The target was a NusG-like N-terminal domain-containing protein.

Target sequence: MIESNKNWYAIYVRSRSEKKVAIELDATGIDYYLPIIRVLKTWSDRKKWIEEPLFKSYIFVNIDQSEFYKAINIPNSVRYISFEGKAVVIPPQQIEAIKYFLEEINPPQVDEMEMKKGMKVEIILGNLTGLKGELIELNGKERVKIRIDVVNKSITLQIPKNKLKVIK

Starting antibody Fv, numbered sequentially along each chain: VH: QVQLVQSGAEVKKPGSSVKVSCKASGGSFSFTTIHWVRQAPGQGLEWMGEIMVILGFTDYNQRFKGRVTITADESTSTAYMELSSLRSEDTAVYYCARTALDDYIDAMDIWGQGTLVTVSS VL: DIVMTQTPLSLSVTPGQPASISCRSSQSLVDDYGINWLHWYLQKPGQSPQLLIYEVSNRYSGVPDRFSGSGSGTDFTLKISRVEAEDVGVYYCMQDLDRPYTFGQGTKLEIK

Predicted starting complex, target first:
């Protein structure tokens, strides 16, 4: 079985070169990820949505040993993020957490249902997927507190609204 | 309210180490960068380094290379800064500060109260 | 390292009068998107620094509109249209375009 031994790494790039490096990585056929956040900025005499790197001076690559030098030789790439002289392998779960975070903070479509105290909910993302509970507190606009009954106890969690669905 | 609360003042001897804590509350800790900034008596502000909490990536001001270690513990929402091989010149107030990644204010907007570290023989 | 230079280093201002502080960087602070990565902080006596203005001209939450910032590239200015007693402290400009991040020397504002 020929399976790629690819791992995720972070490359430190020159400031303001993240998108240029991404273009070159793409052209080279290297699997990469540049997290982009959309922000509203005042631009001269108007407001404009701008797409910026979420992490300034960083880009992620999913590469095997044969691609290691090719990826770092892209113009404006400086070094791999390393610990004790070895490039740090990034767990795929952290890459997925970043992607999930960006989905949360991008402008959403109009909400289809307002959450209210007492509603039944189910966790639909993450390690607790499938657990059911009840909304007990609305803490700001993005997070809620839910109660999950376990044996003779209730466990209270603060959890993002987008990890829940309301159960009818 | 987002807050950063730091550990208390310390008195240290030259050659020893100090570890200052910075506990966050009231917001997301994982999607922040925690910075450490120091201020010697009567002096200005000096950036020491940072930690990007979600990934654990650190960057250090080269002036402190080899002496500063910044860590974070997501389970307790606490960042730490350890400064080793202390000298009298390291006597300063040490601040933690945060930048939120989920906000378009991309600046250090919340600061801890500061921790005085005195290095004397 | 980007060097941040403030002038003056000290100001003494009669209440109600304007004040102006200059900050100059050794390199342009503008990114490819036209954003200048320059911020202003105020440290009141005995307090931690607090964010005053971010990205040149945006006032942080709770900052009075008598504070304004301007500039681009390498030259930036903080203005206070009418200085009040609560404005005393040390003002710092700061860049976070490139690591290590750096502050100006500070400008001490006092009331005459």
């Amino acid at each position: 079985m020929i399976e790629s031994n690819k791992n995720w790494y972070a490359i430190y790039v020159r400031s303001r070169s993240e998108k240029k490096v991404a273009i070159e990585l793409d052209a080279t056929g290297i699997d990469y990820y540049l997290p982009i956040i959309r922000v509203l900025k005042t631009w001269s005499d108007r407001k404009k949505w701008i797409e910026e790197p979420l992490f300034k001076s960083y880009i992620f690559v999913n590469i095997d040993q044969s691609e290691f030098y090719k990826a770092i030789n892209i113009p404006n790439s400086v070094r791999y993020i390393s610990f004790e002289g070895k490039a740090v392998v990034i767990p795929p779960q952290q890459i997925e957490a970043i992607k999930y975070f960006l989905e949360e903070i991008n402008p959403p479509q109009v909400d289809e249902m307002e959450m209210k105290k007492g509603m039944k909910v189910e966790i639909i993302l993450g390690n607790l997927t499938g657990l059911k509970g009840e909304l007990i507190e609305l803490n700001g606009k993005e997070r809620v507190k839910i109660r999950i009954d376990v044996v003779n106890k209730s466990i209270t969690l603060q959890i993002p609204k987008n990890k829940l669905k309301v159960i009818k | 309210q987002v807050q950063l609360v730091q550990s208390g003042a310390e008195v240290k001897k030259p050659g020893s180490s100090v570890k200052v804590s910075c506990k966050a509350s009231g917001g997301s800790f994982s999607f922040t960068t925690i910075h450490w900034v120091r201020q010697a008596p009567g002096q200005g502000l000096e950036w020491m380094g940072e930690i990007m909490v979600i990934l654990g990536f650190t960057d250090y001001n080269q002036r402190f290379k080899g002496r500063v270690t910044i860590t974070a513990d997501e389970s307790t929402s606490t960042a730490y800064m350890e400064l080793s091989s202390l000298r009298s010149e390291d006597t300063a107030v040490y601040y933690c500060a945060r930048t939120a990644l989920d906000d378009y204010i991309d600046a250090m907007d919340i600061w801890g109260q500061g921790t005085l570290v005195t290095v004397s023989s | 390292d980007i060097v941040m230079t403030q002038t003056p280093l000290s100001l003494s201002v009669t209440p109600g009068q304007p004040a102006s502080i200059s900050c100059r960087s050794s390199q342009s602070l503008v990114d490819d998107y036209g954003i200048n990565w320059l911020h202003w902080y105020l440290q009141k006596p005995g307090q931690s620094p607090q964010l005053l203005i971010y990205e040149v001209s945006n006032r942080y939450s709770g900052v009075p509109d008598r504070f304004s910032g301007s500039g681009s590239g390498t030259d930036f200015t903080l203005k206070i249209s009418r200085v009040e007693a609560e404005d005393v402290g040390v003002y710092y400009c700061m860049q976070d375009l490139d690591r290590p991040y750096t502050f100006g020397q500070g400008t001490k504002l006092e009331i005459k």

All structures and effects described here were predicted, and none was measured.

The first mutant carried VH L55H, replacing a CDR-H2 leucine that lay against target Phe55, Phe60, Gln94 and Ile98. The prediction was that this mutation would severely compromise binding. The complex could not be modelled reliably, but a polar imidazole was presumably ill suited to such a largely hydrophobic site.

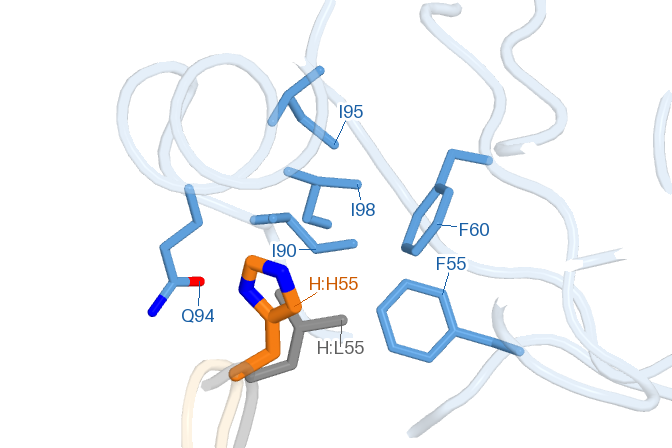
VH L55H overlaid on the baseline pose near target Phe55, Phe60, Gln94 and Ile98, with the old side chain gray, the new one orange and target residues blue. These views use one predicted model apiece and draw its polar contacts as dashes; the discussion ignores those that don't recur across predictions.

VH F57Y added a hydroxyl to a CDR-H2 ring that contacted target Ala10, Tyr58, Ile81 and Ile90. Relative to the baseline, predicted binding deteriorated sharply. The binder's placement was too uncertain to assign contacts. The pocket may have offered the hydroxyl neither room nor a hydrogen-bond partner.

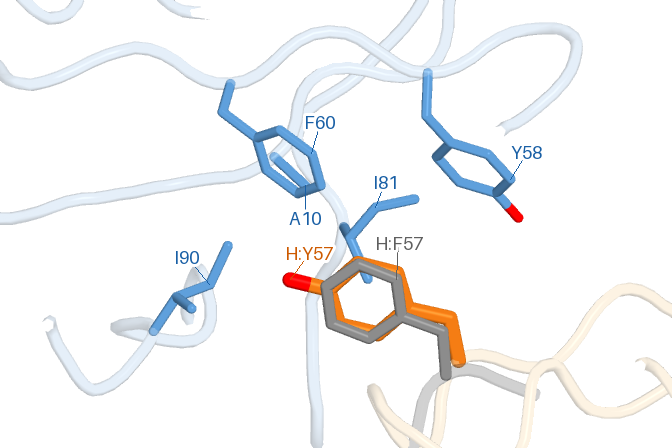
VH F57Y among target Ala10, Tyr58, Ile81 and Ile90.

In CDR-L1, VL Y33K replaced a tyrosine resting on target Lys19, Ile50, Glu52 and Pro53. Modelled target engagement was comparable to that of the baseline, which was retained. The lysine still touched target Ile50 but brought its positive charge near Lys19, and other VL contacts with target Ser15 and Arg16 lapsed. The aromatic ring was apparently dispensable.

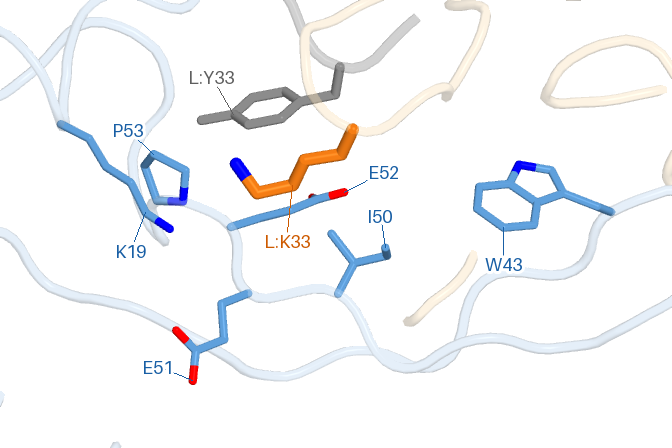
VL Y33K beside target Lys19, Ile50, Glu52 and Pro53.

The next mutant combined VH L101R with VL G34D. The CDR-H3 leucine had contacted target Leu54, Phe55 and Phe101, while the CDR-L1 glycine only grazed target Trp43. The pair likely favored complex formation, and both mutations entered the baseline. VH Arg101 lay along target Ile37 and Leu54, formed a salt bridge with Glu52 and hydrogen-bonded to the Leu54 backbone, while VL Asp34 rested on target Trp43. Arginine can supply both aliphatic packing and a charge, which may have helped, but neither mutation was tested alone.

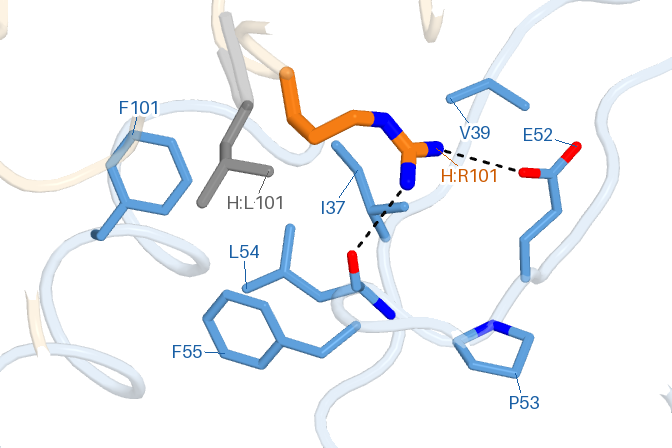
VH L101R with target Ile37, Glu52, Leu54, Phe55 and Phe101.

VH R101E then reversed the charge of the residue paired with target Glu52 and lying on Ile37 and Leu54. Predicted affinity turned out lower. The binder shifted on the target, and the glutamate touched only target Phe55. Repulsion from target Glu52, together with reduced packing, was a plausible cause.

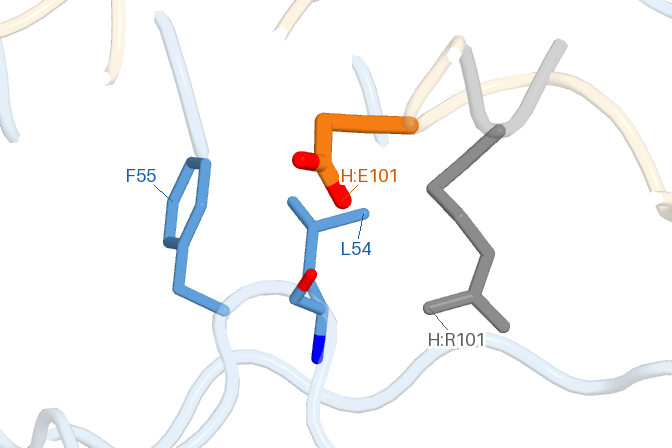
VH R101E near target Leu54 and Phe55, with the baseline binder overlaid on the mutant's pose.

VL I35L moved the branch point of a CDR-L1 side chain touching target Lys41 and Trp43. This mutation would probably leave binding much as it was, and it was not adopted. Leucine reached the same partners, suggesting that either aliphatic shape served, although VL Asp34 left target Trp43 and VL Leu97 lost its backbone hydrogen bond to target Ser15.

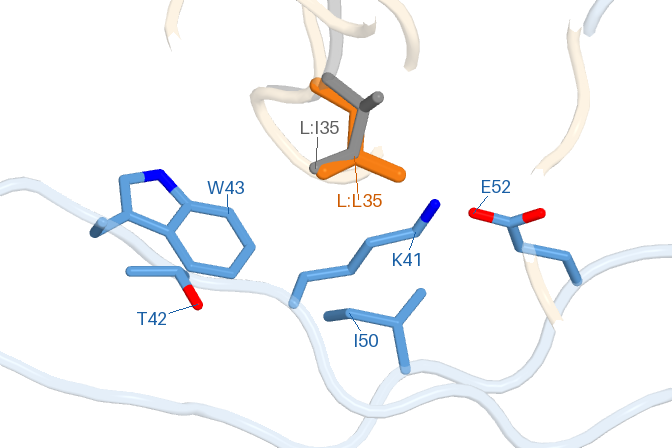
VL I35L next to target Lys41 and Trp43.

VH M52A truncated a CDR-H2 methionine that sat against target Phe55 and Tyr58. Computed binding fell far below the baseline. Alanine scarcely reached target Phe55. Neighboring residues gained contacts, including VH Leu55 with target Phe55 and VH Phe57 with target Phe60, but these seemingly could not replace the methionine's nonpolar bulk.

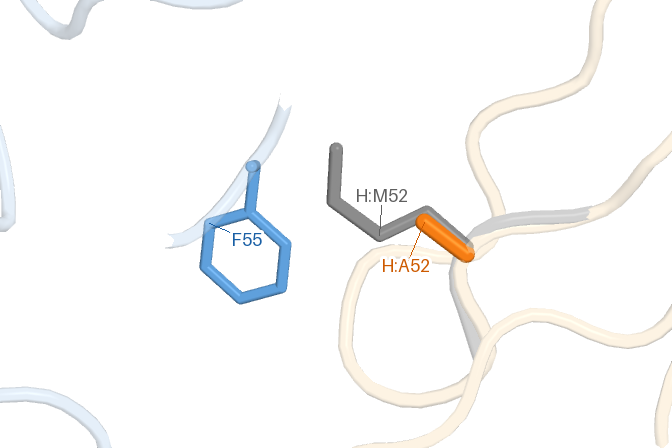
VH M52A near target Phe55, with the baseline binder superimposed on the mutant's pose.

VL Y33D placed an acid where the tyrosine now hydrogen-bonded to target Lys19 and lay against Lys19, Trp43 and Ile50. Predicted target engagement improved, and the mutation was carried forward. The aspartate formed a salt bridge with target Lys19 and kept the Ile50 contact, while VH Asp59 gained a hydrogen bond and packing with target Tyr12. Charge pairing probably contributed, although the earlier tolerance of lysine suggested that the site rewarded an acid without requiring one.

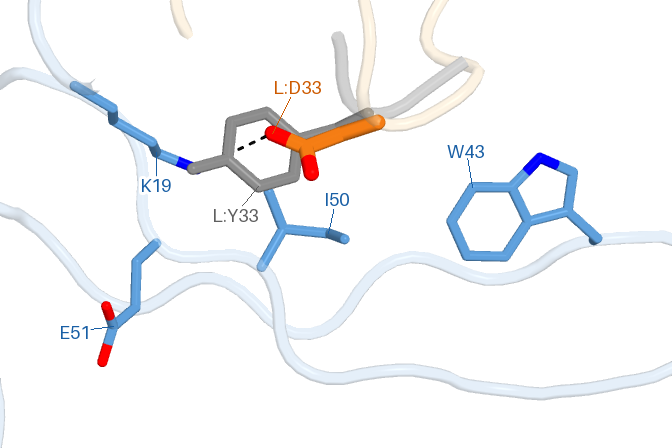
VL Y33D with target Lys19, Trp43 and Ile50.

VH R101S and VL E55D were introduced together. The arginine had contacted target Ile37 and Leu54 and paired with Glu52, and the CDR-L2 glutamate had paired with target Lys41 while lying near Glu52. The combination likely disfavored complex formation strongly. VL Asp55 preserved the bridge to target Lys41, whereas VH Ser101 touched target Leu54 and Phe101 but neither Ile37 nor Glu52. Loss of the large CDR-H3 side chain seemed the likelier cause, though the effects were not separated.

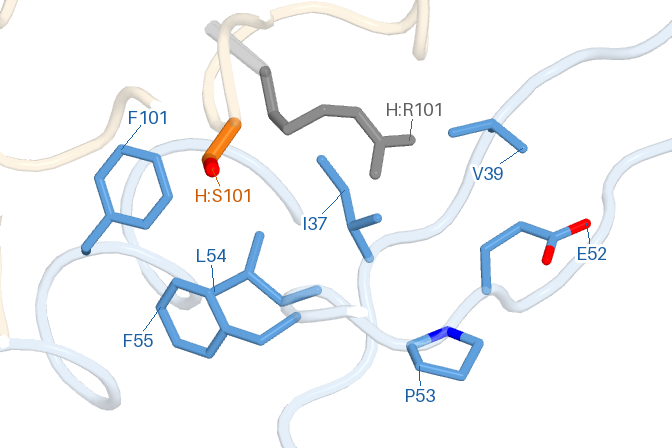
VH R101S among target Ile37, Glu52, Leu54 and Phe101.

VH F57I exchanged the ring lodged among target Ala10, Tyr58, Ile81 and Ile90 for a branched aliphatic group. Computed affinity proved much lower. Isoleucine retained target Tyr58 and Ile81 but no longer reached Ala10 or Ile90. Taken with the tyrosine mutant, this suggested a pocket sensitive to both shape and polarity.

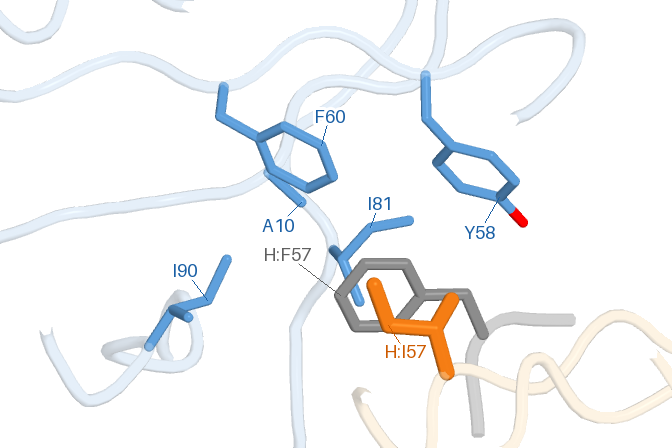
VH F57I with target Ala10, Tyr58, Ile81 and Ile90.

The same VH F57I mutation was then paired with VH D106W, which replaced a CDR-H3 aspartate bridged to target Lys56 and close to Glu52. Together they would probably weaken binding greatly. The tryptophan settled on target Ile37 and Leu54 at the expense of the salt bridge, and the isoleucine again missed target Ala10 and Ile90. Since VH F57I alone was so damaging, the tryptophan's own effect remained unclear, beyond its failure to compensate.

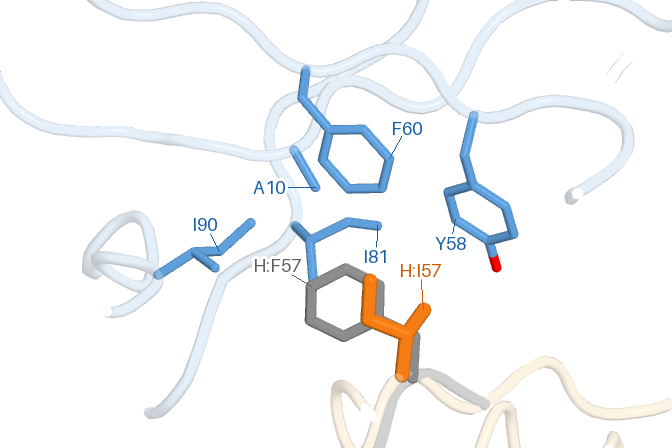
VH F57I in the double mutant, near target Ala10, Tyr58, Ile81 and Ile90.

VH M52W and VL D34F put aromatic rings in place of the methionine on target Phe55 and Tyr58 and an aspartate that now paired with target Arg46 and held Trp43 through packing and a backbone hydrogen bond. Against the baseline, modelled binding deteriorated markedly. The tryptophan kept the methionine's partners, but the phenylalanine lost the polar interactions and only brushed target Trp43. Either that loss or crowding by the tryptophan could have been responsible.

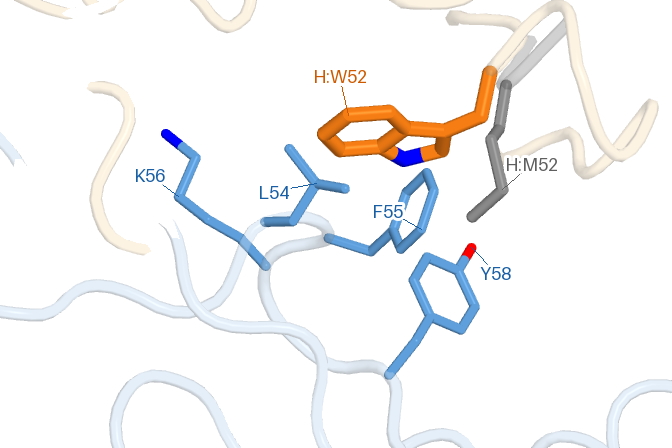
VH M52W beside target Phe55 and Tyr58.

VH M52A was next combined with VL D33F, removing both the methionine on target Phe55 and Tyr58 and the aspartate that engaged target Lys19 and Ile50. Expected target engagement was greatly reduced. The alanine made no lasting contact, and the phenylalanine lay on target Lys19, Ile50 and Glu51 without a salt bridge. The truncation had been very costly alone and may have sufficed to explain the result.

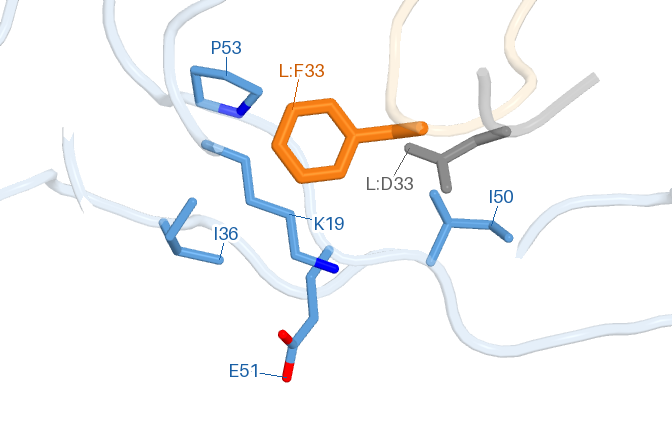
VL D33F near target Lys19, Ile50 and Glu51.

In CDR-L3, VL L97Y replaced a leucine that touched target Arg16 and made a backbone hydrogen bond to Ser15. The mutation likely promoted complex formation and joined the baseline. The tyrosine also lay against target Arg16, and the backbone hydrogen bond moved to that residue. An aromatic face may suit arginine better than leucine does, here apparently enough to outweigh lost contacts of VH Asp59 with target Tyr12 and VL Asp34 with target Trp43.

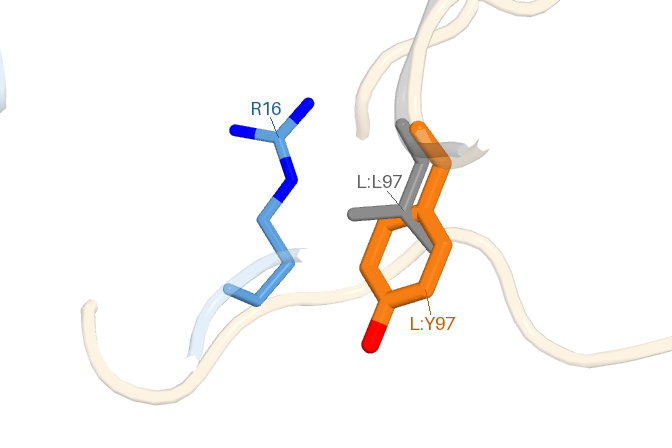
VL L97Y beside target Arg16.

VH Y104M altered a CDR-H3 tyrosine that contacted target Ile37 and Val39 and hydrogen-bonded to the backbone of target Ile105. Predicted affinity turned out essentially unchanged, and the tyrosine was kept. Methionine rested on target Val39 and Leu40, suggesting that nonpolar contact along this stretch sufficed without the hydrogen bond.

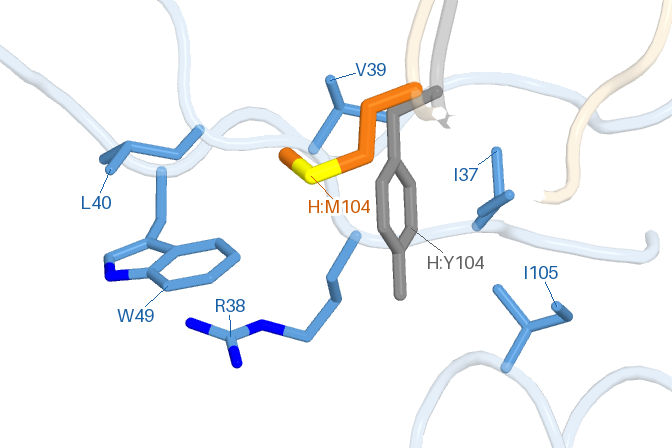
VH Y104M with target Ile37, Val39, Leu40 and Ile105.

VH R101Y substituted a neutral ring for the arginine that lay on target Ile37 and Leu54 and paired with Glu52. Binding would probably be about the same with this mutation, and the baseline stood. Tyrosine gave up the salt bridge but covered target Leu54, Phe55 and Phe101, while VL Asp34 regained its bridge to target Arg46. Aromatic packing thus appeared able to substitute for charge pairing at this position.

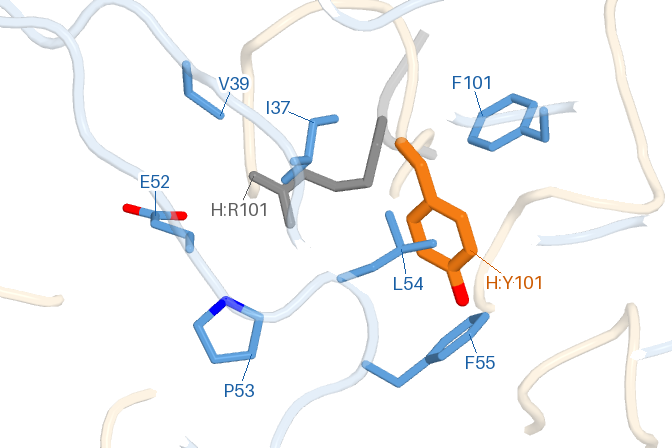
VH R101Y among target Ile37, Glu52, Leu54, Phe55 and Phe101.

The best design overall carried VH L101R with VL Y33D, G34D and L97Y, and was predicted to bind far better than the starting Fv.

Final sequence: VH: QVQLVQSGAEVKKPGSSVKVSCKASGGSFSFTTIHWVRQAPGQGLEWMGEIMVILGFTDYNQRFKGRVTITADESTSTAYMELSSLRSEDTAVYYCARTARDDYIDAMDIWGQGTLVTVSS VL: DIVMTQTPLSLSVTPGQPASISCRSSQSLVDDDDINWLHWYLQKPGQSPQLLIYEVSNRYSGVPDRFSGSGSGTDFTLKISRVEAEDVGVYYCMQDYDRPYTFGQGTKLEIK

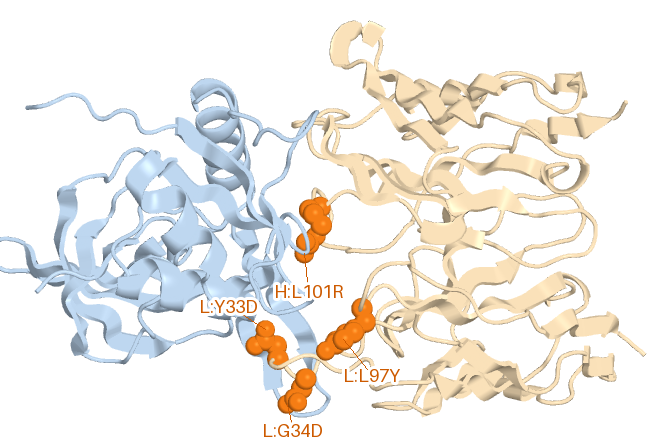
The final complex, with the target pale blue, the binder pale orange and the side chains that differ from the start as orange spheres.

The predictions favored, above all, an intact hydrophobic CDR-H2: VH Met52 on target Phe55 and Tyr58, VH Leu55 on target Phe60 and Gln94, and VH Phe57 among target Ala10, Tyr58, Ile81 and Ile90. Around it, they favored acidic VL residues facing basic target residues, most clearly VL Asp33 opposite target Lys19, and a tyrosine at VL 97 against target Arg16. VH 101 was best served by a large side chain, either arginine reaching target Glu52 or tyrosine covering the adjacent nonpolar surface. VL 35 and VH 104 each accepted another hydrophobic residue. The changes to avoid, on these predictions, were smaller or more polar side chains at the CDR-H2 anchors and a negative charge at VH 101.